Target, a ribbon-helix-helix protein CopG domain-containing protein: MKTKSIRIPKDMMDAIELVEKEERIEESTARRKLIRIGFETYTGNLYKQGKITLREAARLLNLSQIETMNLFLDLGIKGNLDASDVLVSLDRFVTK
Starting binder, an antibody Fv with a heavy (VH) and a light (VL) chain: VH: EVKLDETGGGLVQPGRPMKLSCVASGFTFSDKHMNWVRQSPEKGLEWVAQIRTKPRSYETYYSDSVKGRFTISRDDSKSSVYLQMNNLRAEDMGIYYCTSQDDYLDYWGQGTLVTVSA VL: DVVMTQTPLSLPVSLGDQASISCRSSQSLDVGAGEIDLHWYLQKPGQSPKLLIYKVSNRESGVPDRFSGSGSGTDFTLKISRVEAEDLGVYFCSQSTHFPSTFGGGTKLEIK

The binding site runs along helical target residues M13, E17, E20, K21, E27, S28, T29, R31, R32, K33 and R36, with S5, R24, I25 and E26 in loops. It is strongly charged: acidic E17, E20 and E27 lie close to basic R24, R31, R32 and K33. Binder residues carry the prefix H: or L: for their chain and are numbered sequentially along it; residues without a prefix belong to the target. Every structure and every ranking here is computed by a model; nothing is measured in an assay.

In the starting model, the heavy chain sets H:R52 and H:R56 (CDR-H2) against the acidic residues, while H:D103 (CDR-H3) forms a salt bridge with R32. The light chain places CDR-L1 over R32 and K33, and CDR-L3 runs along R24, E26 and T29, largely through backbone hydrogen bonds. Each variant below carries two changes to the baseline, the best-ranked design so far, and replaces it only by ranking higher.

The first variant combines H to Y at position H:33 in CDR-H1 with H to G at position L:98 in CDR-L3. It ranks lower, so the starting design remains the baseline. H:H33 hydrogen-bonds to E27 and packs against it, while L:H98 only grazes R24, I25 and E26. Neither new residue is placed reliably, so the contacts cannot explain the drop; the larger Y may simply fit less well beside E27.

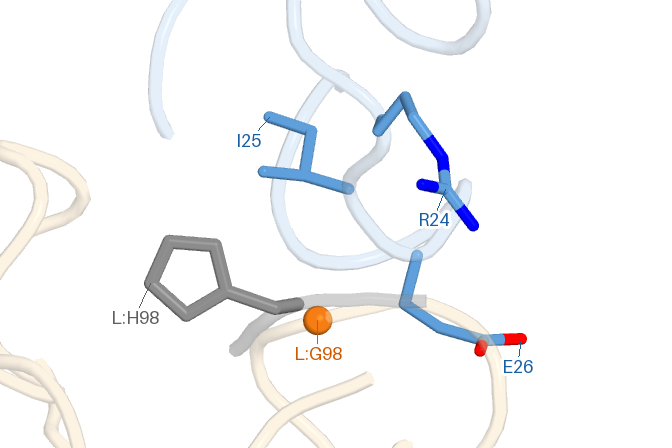
H to G at position L:98, old side chain gray and new one orange, beside target residues R24, I25 and E26 in blue. Each close-up shows one of several predicted models, with close polar atoms joined by dashes; the description keeps to bonds found in a majority of the models.

Next come Q to P at position H:101 in CDR-H3 and Y to V at position L:54 in the framework. This variant ranks level with the baseline, which stays. H:Q101 hydrogen-bonds to E26, and P keeps no steady contact; L:Y54 merely brushes K2, and V loses even that. Elsewhere H:E59 gains a salt bridge with K21, and L:D37 a hydrogen bond to T29, which may offset the loss.

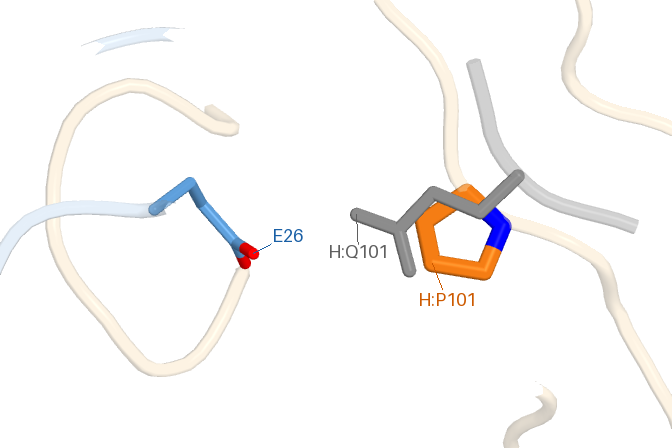
Q to P at position H:101, near target residue E26.

Now E to K at position H:59 in CDR-H2 is paired with T to D at position L:97 in CDR-L3. The pair is predicted to stabilize the complex and becomes the new baseline. H:E59 sits near like-charged E17, and K forms a salt bridge with it instead. L:D97 keeps the backbone bond with E26 that T makes, and its side chain adds a salt bridge with R32 and a hydrogen bond to T29. A hydrogen bond from H:D31 to S5 disappears. The acid facing basic R32 probably helps, though the two changes are not separated.

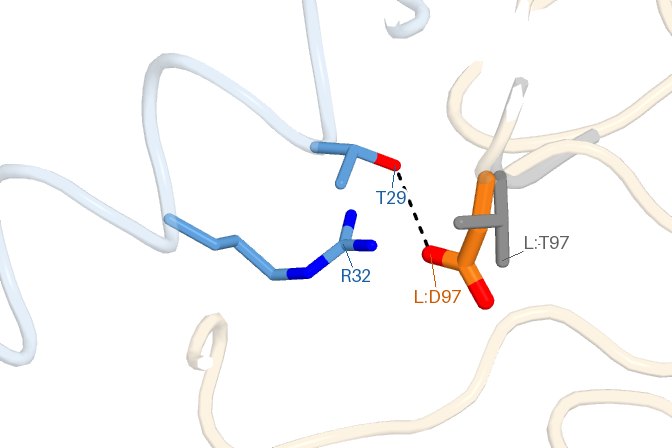
T to D at position L:97, with target residues T29 and R32.

Two light-chain changes follow: A to L at position L:33 in CDR-L1 and H to Y at position L:98 in CDR-L3. Together they rank far lower, and the baseline holds. L:A33 is a small residue packed against R32 and K33, and neither L nor the new Y has a dependable position in the model. A plausible reason is that L is too bulky for the space A occupies.

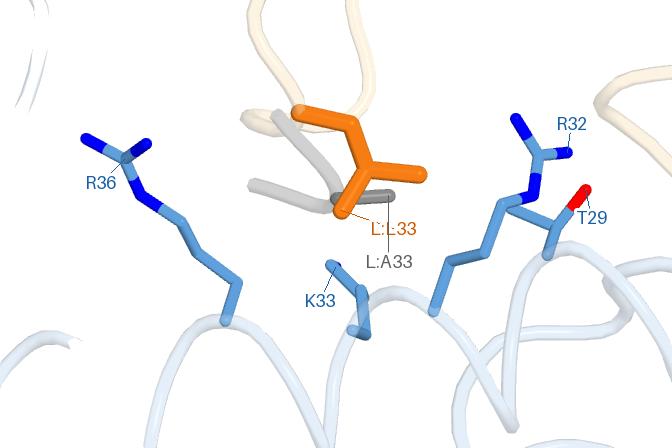
A to L at position L:33, facing target residues T29, R32, K33 and R36.

In CDR-L3, F to S at position L:99 joins S to T at position L:101. The result is no real change in rank, and the baseline is kept. L:F99 bonds with R24 through its backbone and packs against R24 and I25; S keeps all of this in the model. L:T101 retains the backbone hydrogen bond to E26 but loses the side-chain one. Much of this loop's grip comes from backbone atoms, which probably makes these side chains more replaceable.

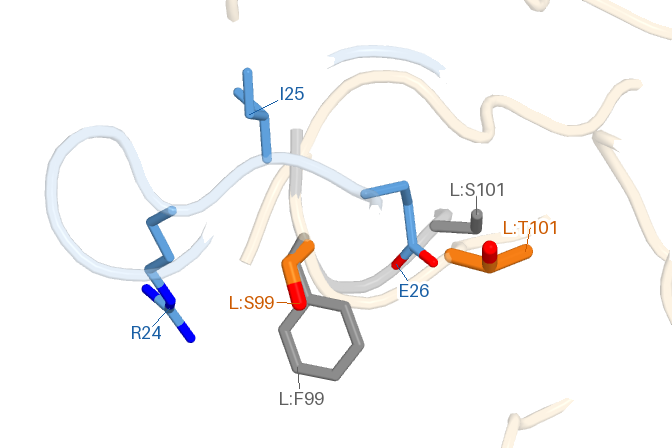
F to S at position L:99 and S to T at position L:101, near target residues R24, I25 and E26.

The next variant brings H to N at position H:33 in CDR-H1 and D to A at position L:37 in CDR-L1. It ranks higher and takes over as the baseline. H:N33 preserves the hydrogen bond to E27 with a smaller side chain. L:D37 has a salt bridge with R32, whereas A just brushes that residue. Meanwhile H:R56 gains a salt bridge with D14 and packs against E17. Since L:D97 also pairs with R32, the bridge from L:D37 may be dispensable; which change brings the gain is unresolved.

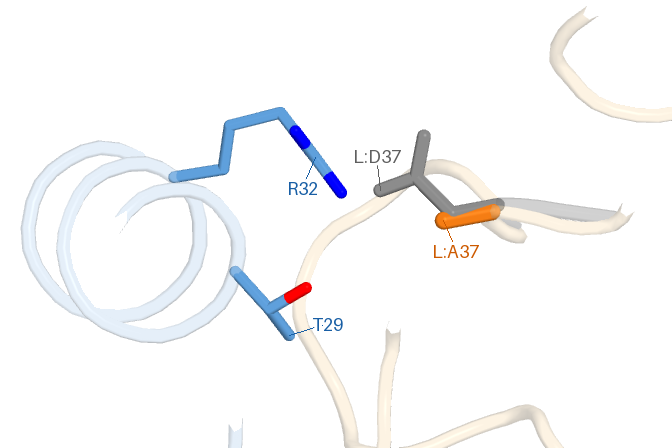
D to A at position L:37, with target residues T29 and R32.

V to I at position L:31 in CDR-L1 and D to K at position L:97 in CDR-L3 are tried next. This combination is predicted to destabilize the complex badly, and the baseline stands. L:V31 makes a backbone hydrogen bond to K33, and L:D97 holds R32 and T29. Neither replacement is placed with confidence. K at position 97 would bring a positive charge toward positive R32, a likely source of repulsion.

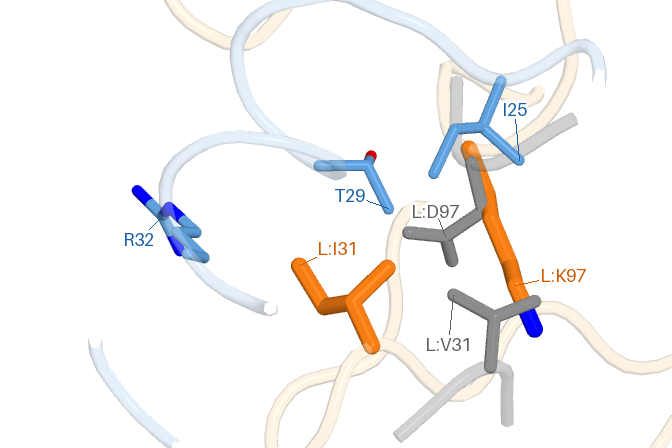
D to K at position L:97 and V to I at position L:31, near target residues I25, T29 and R32.

Then A to F at position L:33 is combined with H to Y at position L:98. The variant ranks far below the baseline, which is retained. This happens despite more contact: F packs against T29, R32, K33 and R36 where A meets only R32 and K33, and Y reaches I25. The contacts alone do not explain the fall, but a large ring may strain a spot that A fills neatly.

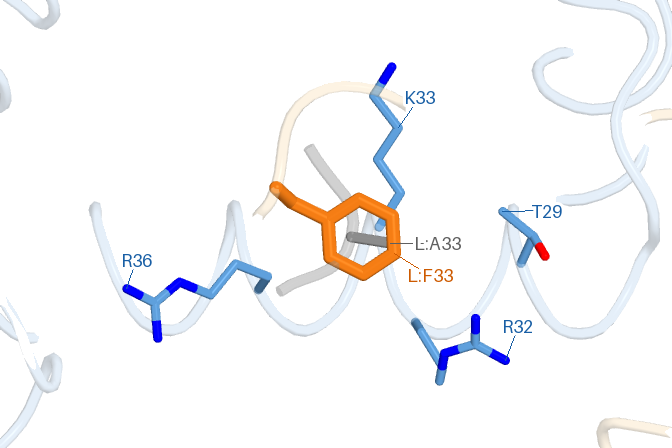
A to F at position L:33, with target residues T29, R32, K33 and R36.

Charge comes next, with A to E at position L:33 and F to K at position L:99. The complex is again predicted to be strongly destabilized, so nothing is carried forward. On paper both residues find partners: L:E33 forms a salt bridge with R32, L:K99 forms one with E20, and the backbone bonds with R24 survive. The contacts do not show the cost; the extra size at position 33 is one candidate.

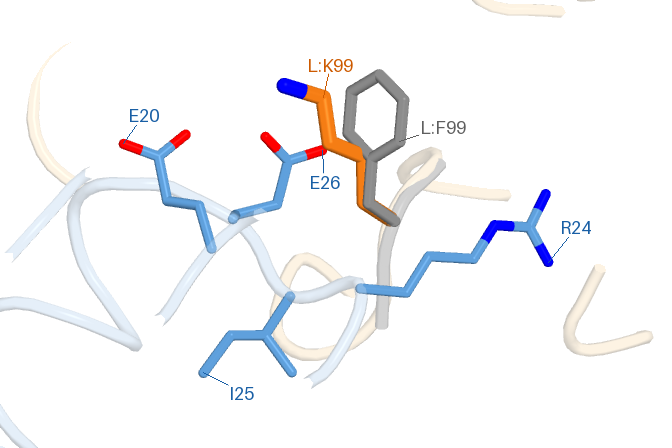
F to K at position L:99, among target residues E20, R24, I25 and E26.

Q to Y at position H:101 in CDR-H3 and S to T at position L:96 in CDR-L3 make the next pair. Its rank is essentially unchanged, and the baseline remains. H:Q101 now only skims E26, while Y hydrogen-bonds to S28 and packs against it. H:D103 also gains a bond to S28 but loses its salt bridge with R31. L:T96 keeps the backbone hydrogen bond to T29. The gains and the lost bridge may cancel.

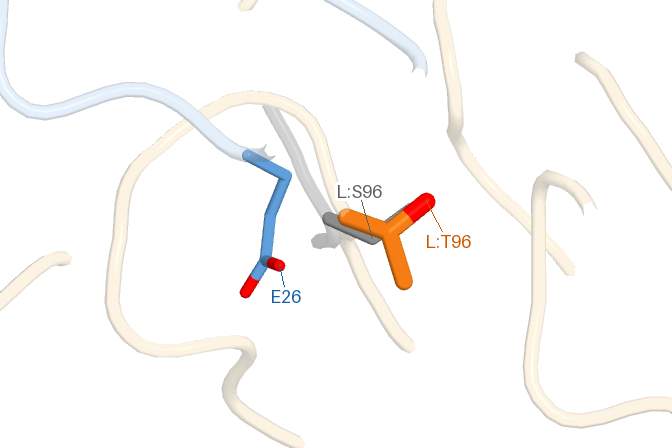
S to T at position L:96, near target residue E26.

G to I at position L:32 in CDR-L1 now accompanies F to T at position L:99 in CDR-L3. The variant ranks far lower and is dropped. L:G32 lightly touches K33 and R36, and L:F99 has its backbone bonds with R24 and its packing; neither new residue has a trustworthy position. Because S at position 99 is tolerated in an earlier pairing, the bulk of I in place of G is a reasonable suspect, though not an isolated one.

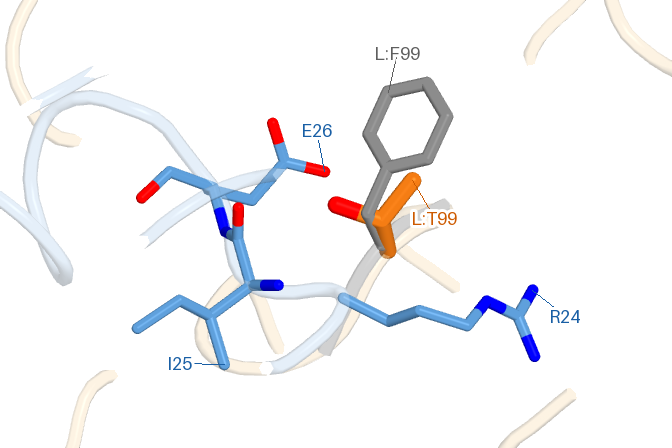
F to T at position L:99, with target residues R24, I25 and E26.

The following variant has A to D at position L:33 and S to P at position L:101. It too falls far below the baseline, which is unchanged. D would offer a negative charge to R32 and K33, and L:S101 normally holds E26 through both backbone and side chain. Neither replacement is modelled reliably. P stiffens the backbone, which may suit this backbone-bonded loop poorly.

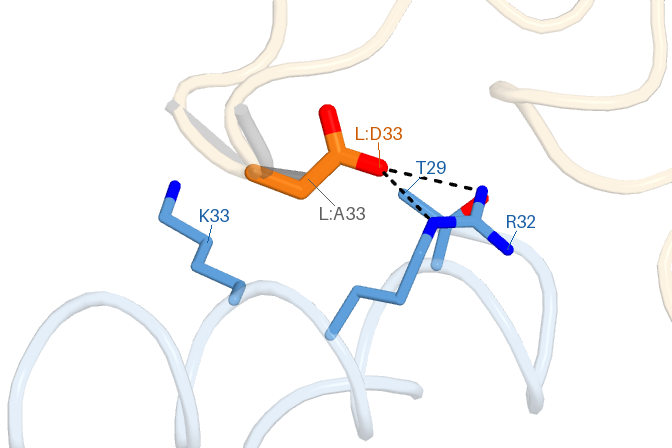
A to D at position L:33, facing target residues T29, R32 and K33.

V to E at position L:31 and Y to E at position L:54 come together next. They rank lower, and the baseline is kept. L:E31 retains the backbone hydrogen bond to K33 and packs against I25 and T29, but it also sits near E23. Repulsion between those two negative charges may explain the loss. L:Y54 has no steady contact, and E only brushes M1.

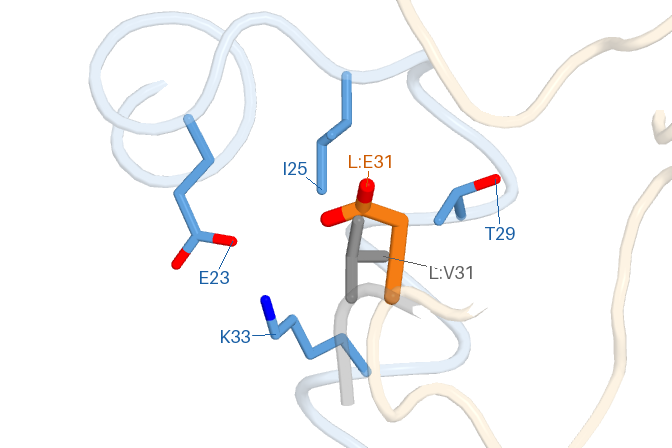
V to E at position L:31, near target residues E23, I25, T29 and K33.

Two CDR-H2 changes are now joined: R to K at position H:52 and K to E at position H:59. The variant ranks higher and becomes the baseline. H:K52 keeps the salt bridges with E20 and E27, losing only some packing against E27. H:E59 gives up its bridge with E17, lies near that like-charged residue again, and pairs with K21 instead. H:R56 trades D14 for salt bridges with E20 and E27. That denser pairing of opposite charges may drive the gain, which belongs to the pair.

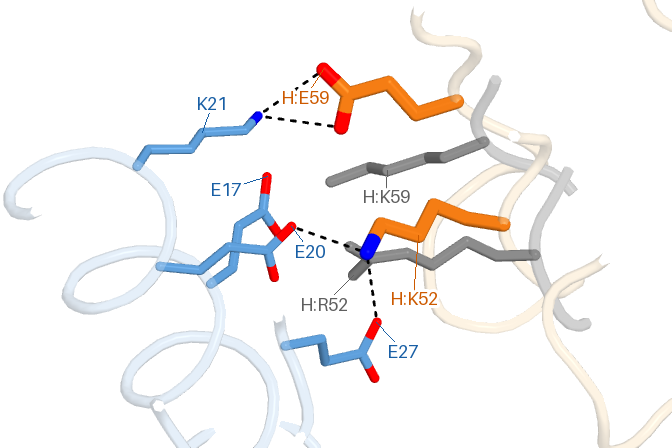
R to K at position H:52 and K to E at position H:59, among target residues E17, E20, K21 and E27.

K to N at position H:52 is then tested alongside A to W at position L:33. The complex is predicted to be far less stable, and the baseline stays. Neither new side chain is placed confidently. N has no charge with which to replace the salt bridges to E20 and E27, which probably contributes, while W is another large residue where A sits.

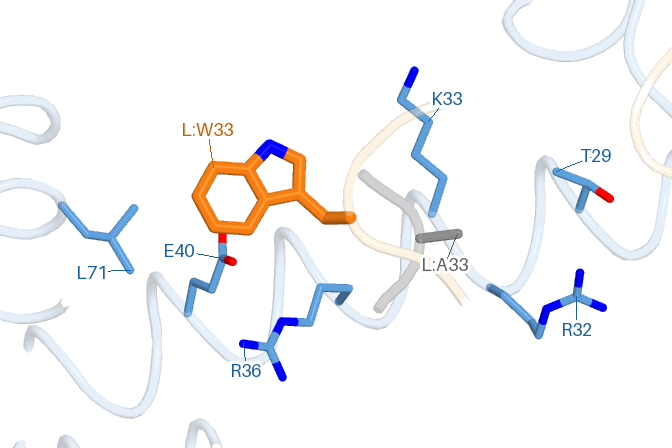
A to W at position L:33, with target residues T29, R32, K33, R36, E40 and L71.

K to R at position H:52 and D to T at position L:97 form the next variant. It ranks far lower, leaving the baseline in place. H:R52 holds E20 but loses E27. L:T97 keeps backbone hydrogen bonds with E26 and T29 but gives up the salt bridge with R32 and the packing on T29. Fewer charge pairs on both chains is the likely reason, with the two shares unknown.

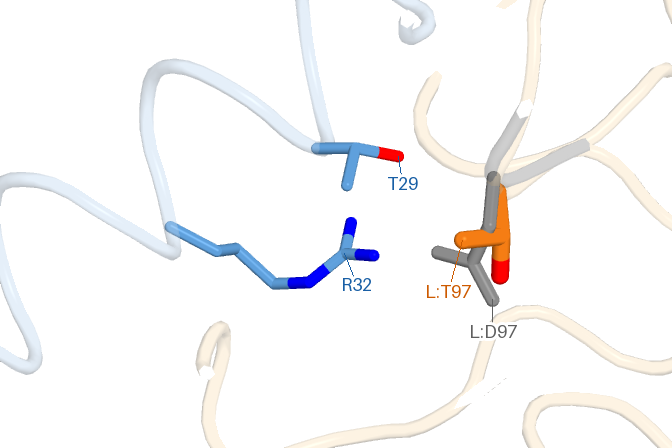
D to T at position L:97, near target residues T29 and R32.

The best design overall is therefore the one that pairs H:K52 with H:E59, and also carries H:N33, L:A37 and L:D97. It ranks far higher than the start, although its modelled interface is only moderately confident.

Final binder: VH: EVKLDETGGGLVQPGRPMKLSCVASGFTFSDKNMNWVRQSPEKGLEWVAQIKTKPRSYETYYSDSVKGRFTISRDDSKSSVYLQMNNLRAEDMGIYYCTSQDDYLDYWGQGTLVTVSA VL: DVVMTQTPLSLPVSLGDQASISCRSSQSLDVGAGEIALHWYLQKPGQSPKLLIYKVSNRESGVPDRFSGSGSGTDFTLKISRVEAEDLGVYFCSQSDHFPSTFGGGTKLEIK

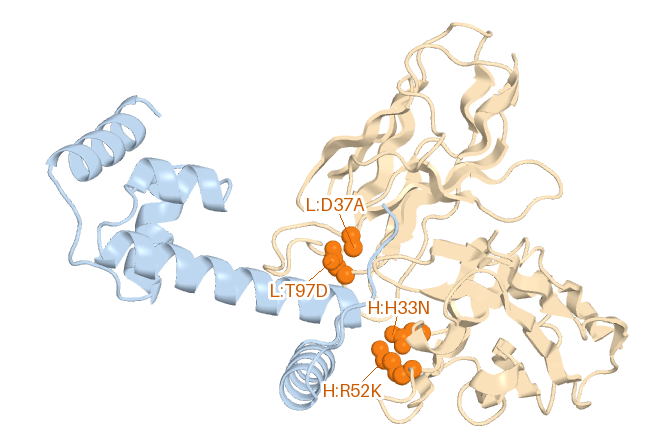
The whole final complex, target pale blue and binder pale orange, with side chains that differ from the start shown as orange spheres.

For this target, the predictions favor a binder that matches charge on both sides of the site. On the heavy chain, positions 52 and 56 call for positive side chains facing E17, E20 and E27. K at 52 is in the best design, while R and N there appear only in poorer pairings. Position 59 is less settled, since K and E each arrive in a variant that ranks higher. At position 33, a small polar N that keeps the bond to E27 looks preferable to Y, with the same doubt about paired changes.

On the light chain, position 97 favors a negative D toward R32 and T29; both K and T coincide with large losses. Position 33 appears to want small A: L, F, E, D and W all accompany large drops, even when they add contacts, though never as the only change. The backbone bonds of CDR-L3 to R24, E26 and T29 seem worth protecting, so P at position 101 is best avoided. At position 99, S is tolerated, but K and T appear in much poorer variants. Added contacts or a new salt bridge alone do not ensure a better predicted complex.